# Editing a nanobody against an Aurantimonas coralicida toxin

The target is a toxin from Aurantimonas coralicida, and the sequence here may be just one domain of it.

Target sequence: MEMADYRLSREALRDVKSIMDYTAREFGRTQADRYRAELHAAALTIVAFPRLGRPYRTSTGEFYRRHDCGRHGLFYSETDGGIVIVRILHLMMNLDDHLR

Starting nanobody (VHH): QVQLVESGGGLVQAGGSLRLSCAASRRLYFYFAMAWFRQAPGKEREFVAKIEFYVYDRTYGDSVKGRFTISRDKGKNTVYLQMDSLKPEDTAVYYCAASEDVDTSVGPEDFQYWGQGTQVTVSS

Here is the predicted structure of the unmutated complex.
């Protein structure tokens, strides 16, 4: 019963896992856990202020908002049930290649 | 250091109900899924139910579908298994499991953390 919280798309869920695996390998498990908590807190900020993120429109016309946390952008949409984070992408990535 | 603690097992008559609880020692947002498995004497450990966090998907084994419901507590680090219309065939030790992997199947190998189990006995 967490319909008013945030959801992750399947792709965003895999983004989180990839980020955590990389961070643990490069900086250790303690740092990975810390960054996981930061990503969670950023997602809760989006829930509290859904229009905080900067508007982003893909080349195919899809509309998202972007809220940055650390080296990543959280890309999300508003829904009637809350927000859905559709991707969590490194800020140096080509966004058109990774968003629909 | 991660601990999962099951509770709520016991003896119940066929047709009755029981609710199992699984308390986690960490905040649930660190896991991507939690599940219940069971093992009856002389049988292999059997998948019962899984809840995937963030996507809010639930999966049930064929033998319990429609009778059992997995859920999570909104404010606690706790997952529940509501077991209704219990049958003697449901008699088993029930185990709670958790995964830090995102693409879990129904096999026990996809879960890294396990509780010690709680006995459920359903009498005729």
């Amino acid at each position: 019963m967490e319909m008013a919280d945030y959801r992750l798309s399947r792709e965003a869920l895999r983004d989180v896992k990839s980020i955590m695996d990389y961070t643990a390998r490069e900086f250790g498990r303690t740092q990975a856990d810390r960054y996981r908590a930061e990503l969670h807190a950023a997602a809760l900020t989006i829930v509290a202020f859904p229009r905080l993120g900067r508007p982003y429109r893909t080349s195919t016309g899809e509309f998202y908002r972007r809220h940055d946390c650390g080296r990543h952008g959280l890309f999300y949409s508003e829904t009637d049930g809350g927000i859905v984070i559709v991707r969590i992408l490194h800020l140096m990535m080509n966004l058109d290649d990774h968003l629909r | 250091q991660v601990q999962l603690v099951e509770s709520g097992g016991g003896l119940v008559q066929a047709g009755g109900s029981l609710r199992l609880s699984c308390a986690a020692s960490r905040r649930l947002y660190f896991y991507f899924a939690m599940a219940w498995f069971r093992q009856a004497p002389g049988k292999e450990r059997e998948f019962v139910a899984k809840i995937e966090f963030y996507v809010y998907d639930r999966t049930y084994g064929d033998s319990v579908k429609g009778r059992f419901t997995i859920s999570r507590d909104k404010g606690k680090n706790t997952v529940y298994l509501q077991m209704d219309s219990l049958k003697p065939e449901d008699t088993a030790v029930y185990y709670c499991a958790a995964s830090e992997d995102v693409d879990t199947s129904v096999g026990p190998e996809d879960f890294q953390y396990w509780g010690q189990g709680t006995q459920v006995t359903v009498s005729s």

Numbering runs sequentially along each chain, without an antibody scheme. All structures and effects on binding are computed estimates, not measurements.

The site combines a loop near the target's N-terminus (M3 to S9), a helical stretch from R10 to K17, and another from R29 to H40. It is rich in arginine, with hydrophobic side chains at Y6, L8, L13 and V16. The nanobody's CDR2 loop starts against the target loop and R10, CDR1 reaches both helical stretches, and CDR3 meets target L13, R14, K17 and R29.

Each mutant is built on the running best and compared with it. Edits always name binder residues, and they carry forward only when the mutant becomes the running best.

## Y54Q, Y56H, D57A and D103T

For Y54Q, Y56H, D57A and D103T, predicted binding is much lower. The mutant has no reliable pose, so only the old contacts can guide us. In CDR2, Y54 lies against target Y6, L8 and L13, and Y56 against target R7. Binder D57 and D103 form salt bridges with target R10 and R14. Removing so much at once probably leaves too little to anchor the binder.

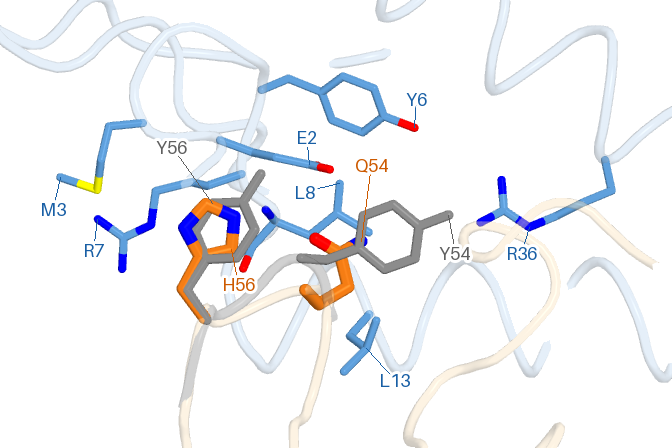
Y54Q and Y56H overlaid on the earlier pose near target Y6, R7, L8 and L13, with old side chains gray, new ones orange and target residues blue. Throughout, dashed lines are the polar contacts of just the one model drawn; the discussion ignores those that don't recur across predictions.

## V55N and V102P

For this binder, V55N with V102P is predicted to help binding. In CDR3, proline keeps valine's packing against target L13, R14 and K17 and adds a backbone hydrogen bond to target R10, perhaps by stiffening the loop in a suitable shape. In CDR2, N55 trades packing on target R10 for a backbone hydrogen bond to target R7. Although binder D57 loses its salt bridge, this mutant becomes the running best.

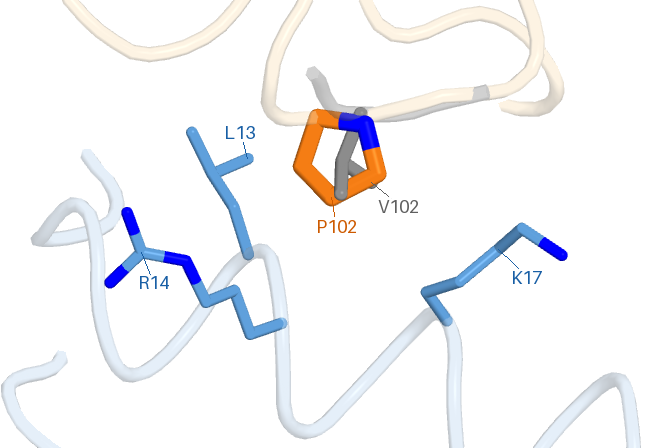
V102P beside target L13, R14 and K17.

## E52Q and Y56K

The computed outcome for E52Q and Y56K, against the running best, is a large loss. Neutral Q52 gives up the salt bridge to target R10, and K56 keeps neither tyrosine's packing on target R7 nor its hydrogen bond to the target Y6 backbone. The pose shifts. Both edits make CDR2 more positive, which may suit this basic surface poorly.

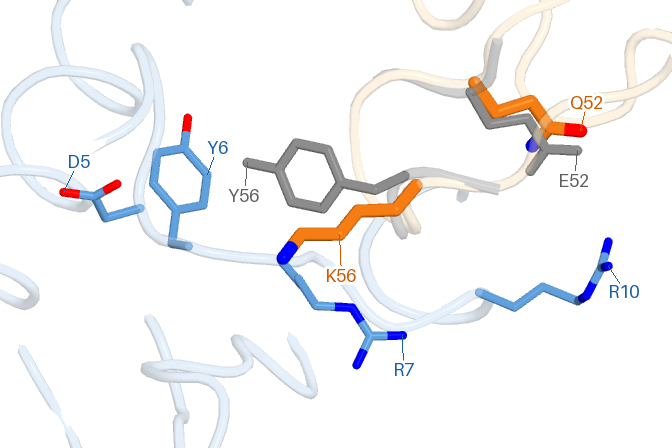
Y56K and E52Q near target Y6, R7 and R10.

## Y29M and Y54L

For Y29M and Y54L, modelled binding is much lower. In CDR1, M29 still touches target R36 and H40 but misses A37. L54 keeps tyrosine's packing partners and its backbone bond with target L8, losing the hydrogen bond to target R36. With so much retained, the contacts hardly explain the size of the drop. Flat rings may simply fill these places better.

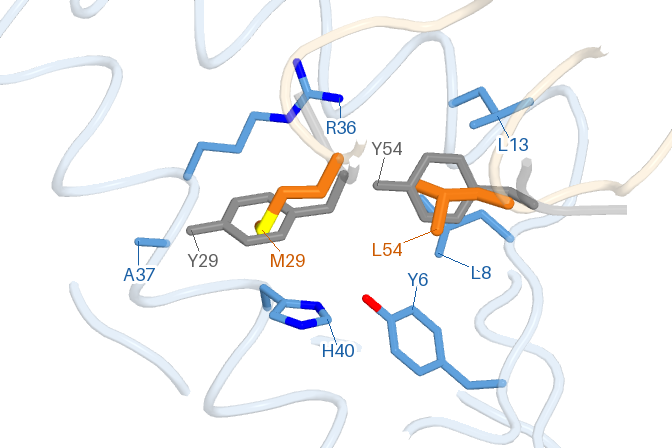
Y54L and Y29M with target Y6, L8, L13, R36, A37 and H40.

## F30L and Y54H

F30L with Y54H is expected to hinder binding. L30 retains target R36 but loses D33. H54 preserves tyrosine's hydrogen bonds yet no longer packs on target Y6, and binder F32 comes away from target V16. The smaller side chains appear to cover less surface, which hydrogen bonds alone may not make up for.

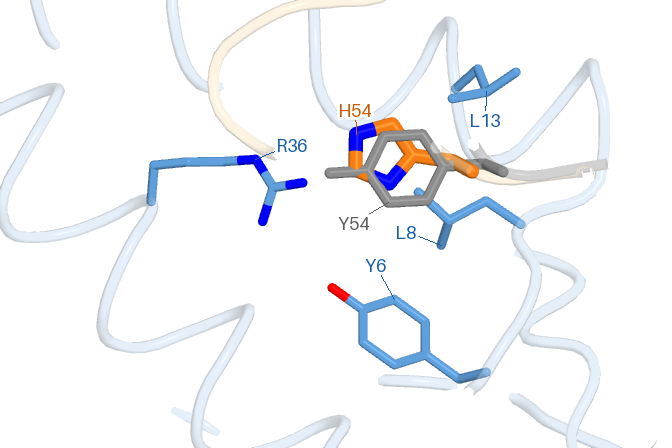
Y54H among target Y6, L8, L13 and R36.

## R26K and E100I

The predicted outcome for R26K and E100I is a large loss. In CDR1, K26 keeps arginine's salt bridge with target D33. In CDR3, E100 only grazes the target in the running best, as does its replacement. Yet the pose shifts, and binder Y54 loses its hydrogen bonds to target L8 and R36. The local contacts do not explain this, though losing an acid near target K17 and R29 may contribute.

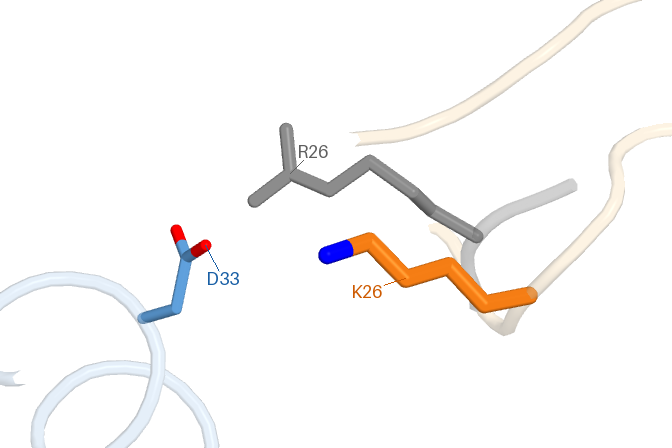
R26K beside target D33.

## Y54S and N55K

For Y54S and N55K, predicted binding is far lower, and no dependable pose emerges. Serine is presumably too small to replace the ring against target Y6, L8 and L13, while lysine brings positive charge to a position near target R7 and R10.

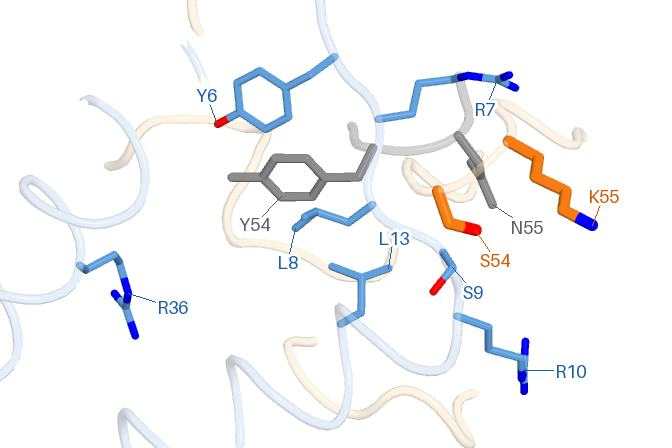
Y54S and N55K near target Y6, R7, L8, R10 and L13.

## F30S and D103T

F30S with D103T is predicted to hinder binding severely. The mutant cannot be placed with confidence. It lacks both the ring that rests on target D33 and R36 and the acid that pairs with target R14, so it probably loses support on both helical stretches.

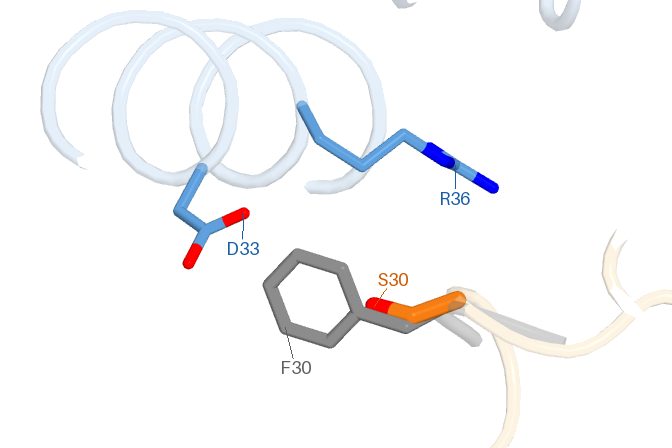
F30S overlaid on the earlier pose beside target D33 and R36.

## Y54F and Y56R

The modelled outcome for Y54F and Y56R is a gain. F54 keeps the packing on target Y6, L8 and L13 and the backbone bond with L8, so tyrosine's hydrogen bond to target R36 seems dispensable. R56 loses the bond to the target Y6 backbone but packs on target R7 despite their like charges, as flat guanidinium groups can. The contacts do not show which edit helps. Both enter the running best.

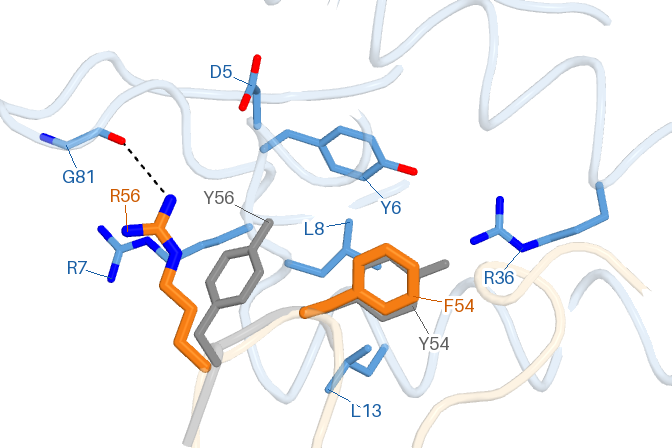
Y54F and Y56R with target Y6, R7, L8, L13 and R36.

## Y29F, Y31F, N55V and V106T

For Y29F, Y31F, N55V and V106T, predicted binding is higher. F29 keeps tyrosine's contacts with target R36, A37 and H40. Position 55, where asparagine now only brushes target R10, returns to valine and packs on it again. Positions 31 and 106 make no lasting target contact before or after, while binder R56 gains a hydrogen bond to the target D5 backbone. Credit cannot be divided, and all four edits carry forward.

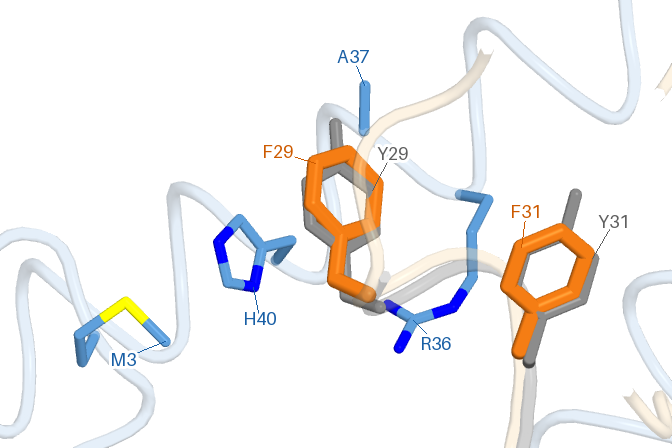
Y29F and Y31F, with target R36, A37 and H40.

## F29V and F54L

F29V with F54L is expected to hinder binding greatly. V29 scarcely reaches target R36 and loses A37 and H40. L54 holds target L8 and L13 but gives up A4 and Y6, which F54 covers in the running best. A new salt bridge from binder R56 to target D5 does not compensate. Hydrophobicity without a ring's breadth seems insufficient.

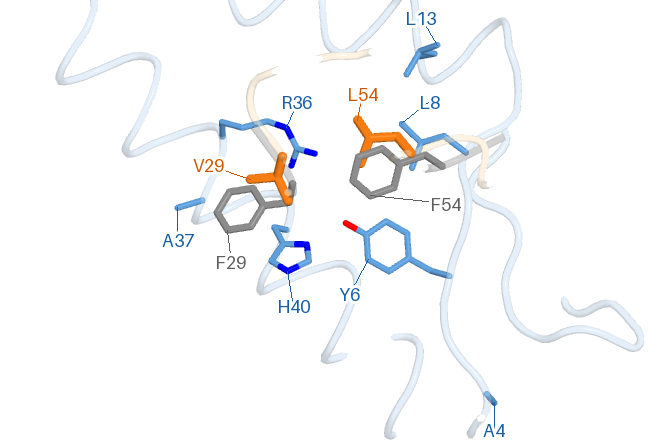
F54L and F29V with target A4, Y6, L8, L13, R36, A37 and H40.

## F29Y, F32Y, F54N and R56G

The computed outcome for F29Y, F32Y, F54N and R56G is a large loss. Y29 keeps the same contacts. In CDR1, Y32 gains a hydrogen bond to target R10 but leaves target V16 and K17. N54 loses target A4 and Y6, and G56 gives up packing on target R7 and bonds to the target A4 and D5 backbone. The lost packing is a likely cause.

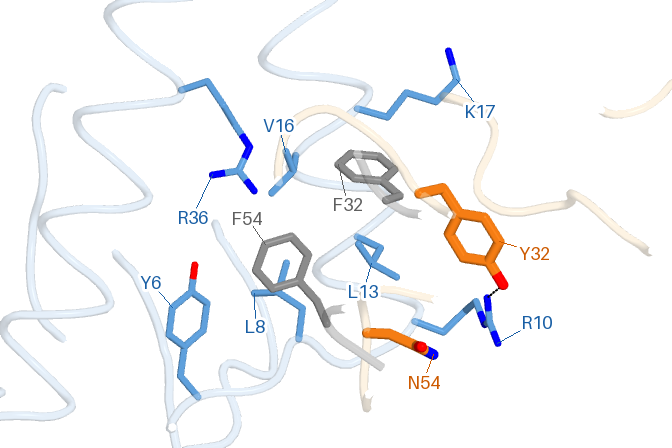
F54N and F32Y near target Y6, L8, R10, L13, V16 and K17.

## R27V and Y113H

For R27V and Y113H, modelled binding is much lower. Position 27 in CDR1 has no stable target contact either way. In CDR3, Y113 hydrogen-bonds to target R29, and the shorter histidine does not. That bond may matter, although R27V could also act through the shape of its loop.

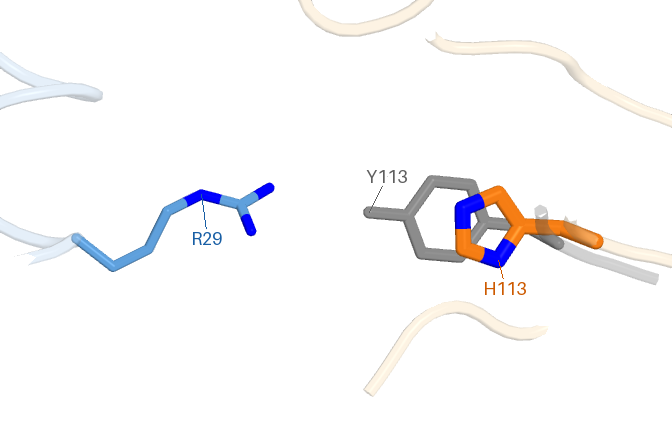
Y113H near target R29.

## R56Q and P102K

R56Q with P102K is predicted to hinder binding heavily, leaving no trustworthy pose. Glutamine may be too short to reproduce arginine's hold on the target loop. Lysine replaces a compact ring with a flexible positive chain beside target R14 and K17, where repulsion is plausible.

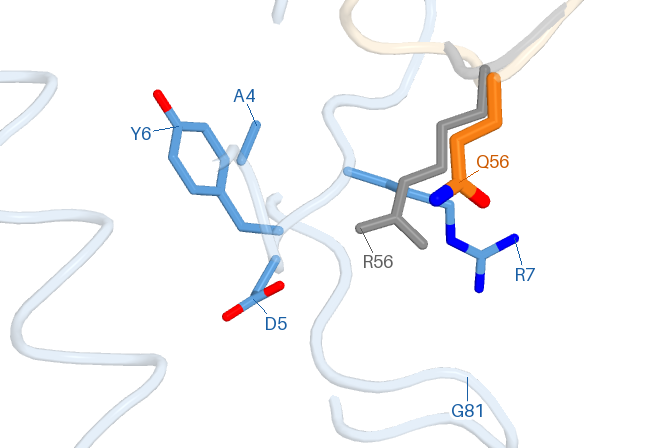
R56Q overlaid on the earlier pose near target A4, D5 and R7.

## F30K and R56S

The predicted outcome for F30K and R56S is a large loss. K30 forms a salt bridge with target D33 but stops packing on target R36. S56 hardly reaches target R7 and loses the bonds to the target backbone, and binder P102 loses its bond to target R10. The new charge pair apparently cannot offset these losses.

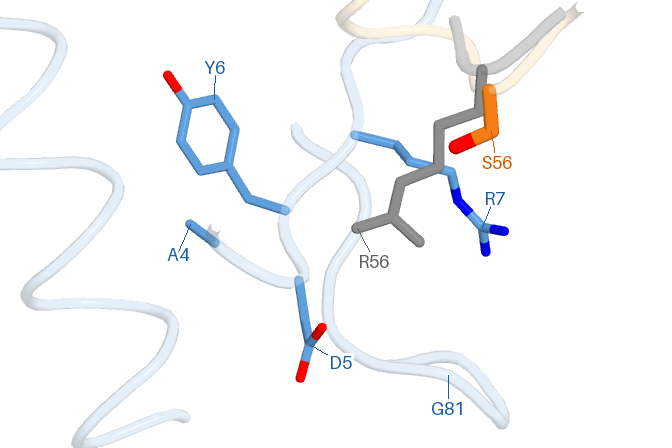
R56S near target A4, D5 and R7.

## E52I and E100A

For E52I and E100A, expected binding is lower. In the running best, these glutamates form salt bridges with target R10 and R29, and both bridges disappear. I52 only skims target R10 and L13, while A100 makes a backbone hydrogen bond to target K17. Acids seem the better match for these arginines.

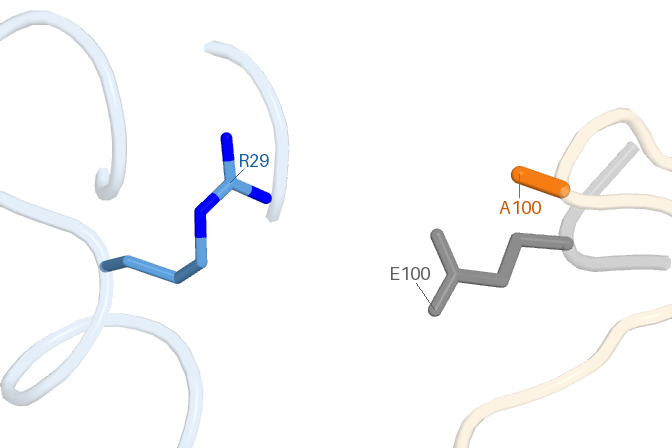
E100A near target R29.

## F30G, F32E, F54S and P102V

Together, F30G, F32E, F54S and P102V are predicted to hinder binding greatly. No convincing pose is found. The edits strip away the rings covering target Y6, L8, L13, V16 and R36, and place an acid where F32 meets hydrophobic side chains. That probably outweighs the return to valine at 102, which the starting design accommodates.

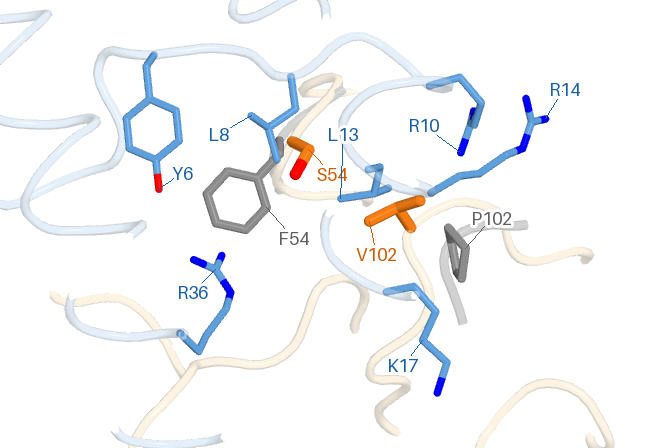
F54S and P102V overlaid on the earlier pose near target Y6, L8, L13, R14 and K17.

## F29W and D103N

The modelled outcome for F29W and D103N is a large loss. W29 keeps phenylalanine's contacts, but neighbouring F30 comes off target D33 and R36, perhaps displaced by the larger ring. N103 resembles aspartate without its charge and loses the salt bridge to target R14. Either change could be responsible.

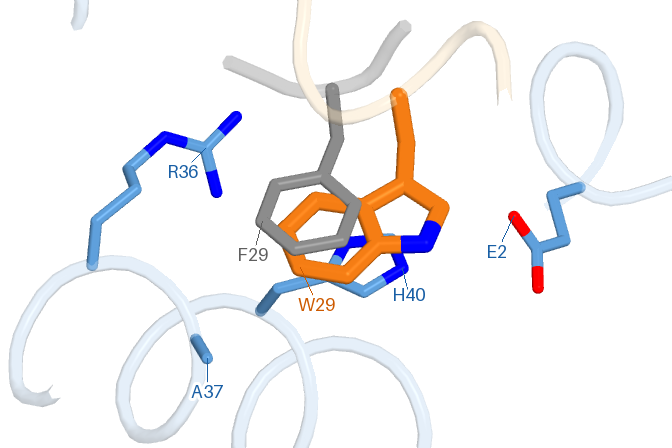
F29W beside target R36, A37 and H40.

## F29Y, R56G, P102V and D103E

For F29Y, R56G, P102V and D103E, predicted binding is much lower. Y29 keeps its contacts, and E103 preserves the salt bridge to target R14. V102 no longer packs on that arginine, and G56 lets go of the target loop, though binder D57 regains its bridge to target R10. Losing R56 is a plausible cause, but it is not isolated.

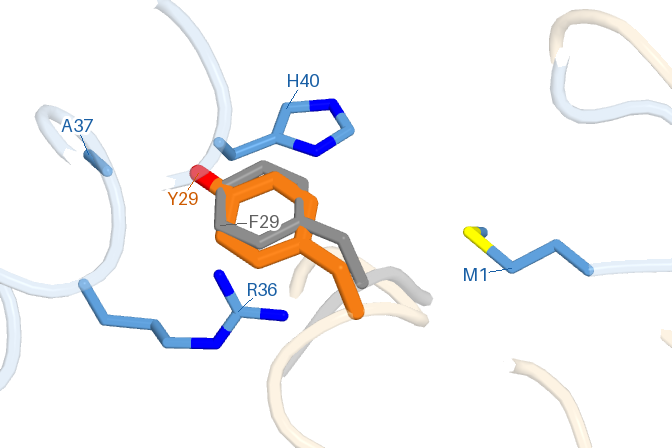
F29Y beside target R36, A37 and H40.

## What this target wants from a binder

The best design overall differs from the start by Y29F, Y31F, Y54F, Y56R, V102P and V106T. It has a confidently modelled interface and is predicted to bind far better than the starting nanobody.

Final sequence: QVQLVESGGGLVQAGGSLRLSCAASRRLFFFFAMAWFRQAPGKEREFVAKIEFFVRDRTYGDSVKGRFTISRDKGKNTVYLQMDSLKPEDTAVYYCAASEDPDTSTGPEDFQYWGQGTQVTVSS

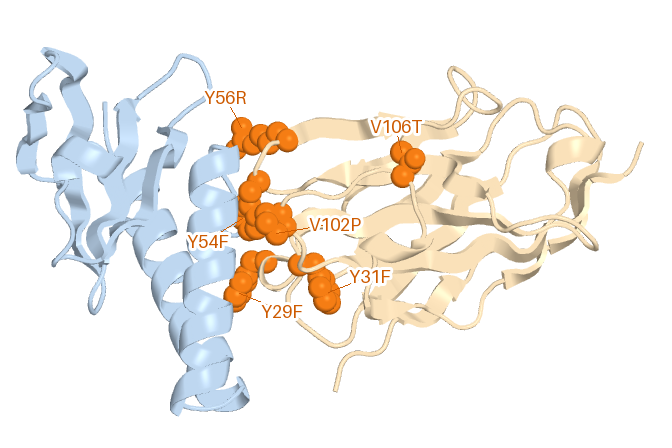
The final complex, with the target pale blue, the binder pale orange and side chains that differ from the start as orange spheres.

Every mutant combines edits, so preferences at single positions remain inferences. The predictions favor an aromatic core: binder F54 against target A4, Y6, L8 and L13, F32 against target L13, V16 and K17, and F29 and F30 around target R36. Tyrosine also fits at 29 and 54.

Around that core, they favor acids at binder 52, 100 and 103, facing target R10, R29 and R14, along with R26 opposite target D33 and Y113 bonding to target R29. Position 56 suits a long side chain with a flat end, arginine or tyrosine, lying on target R7 and reaching the loop backbone. Compact residues suit 55 and 102, with valine and proline in the best design.

The predictions argue against swapping the core rings for smaller or charged side chains, shortening residue 56, neutralizing those acids, or putting lysine at 55, 56 or 102 beside the target's arginines.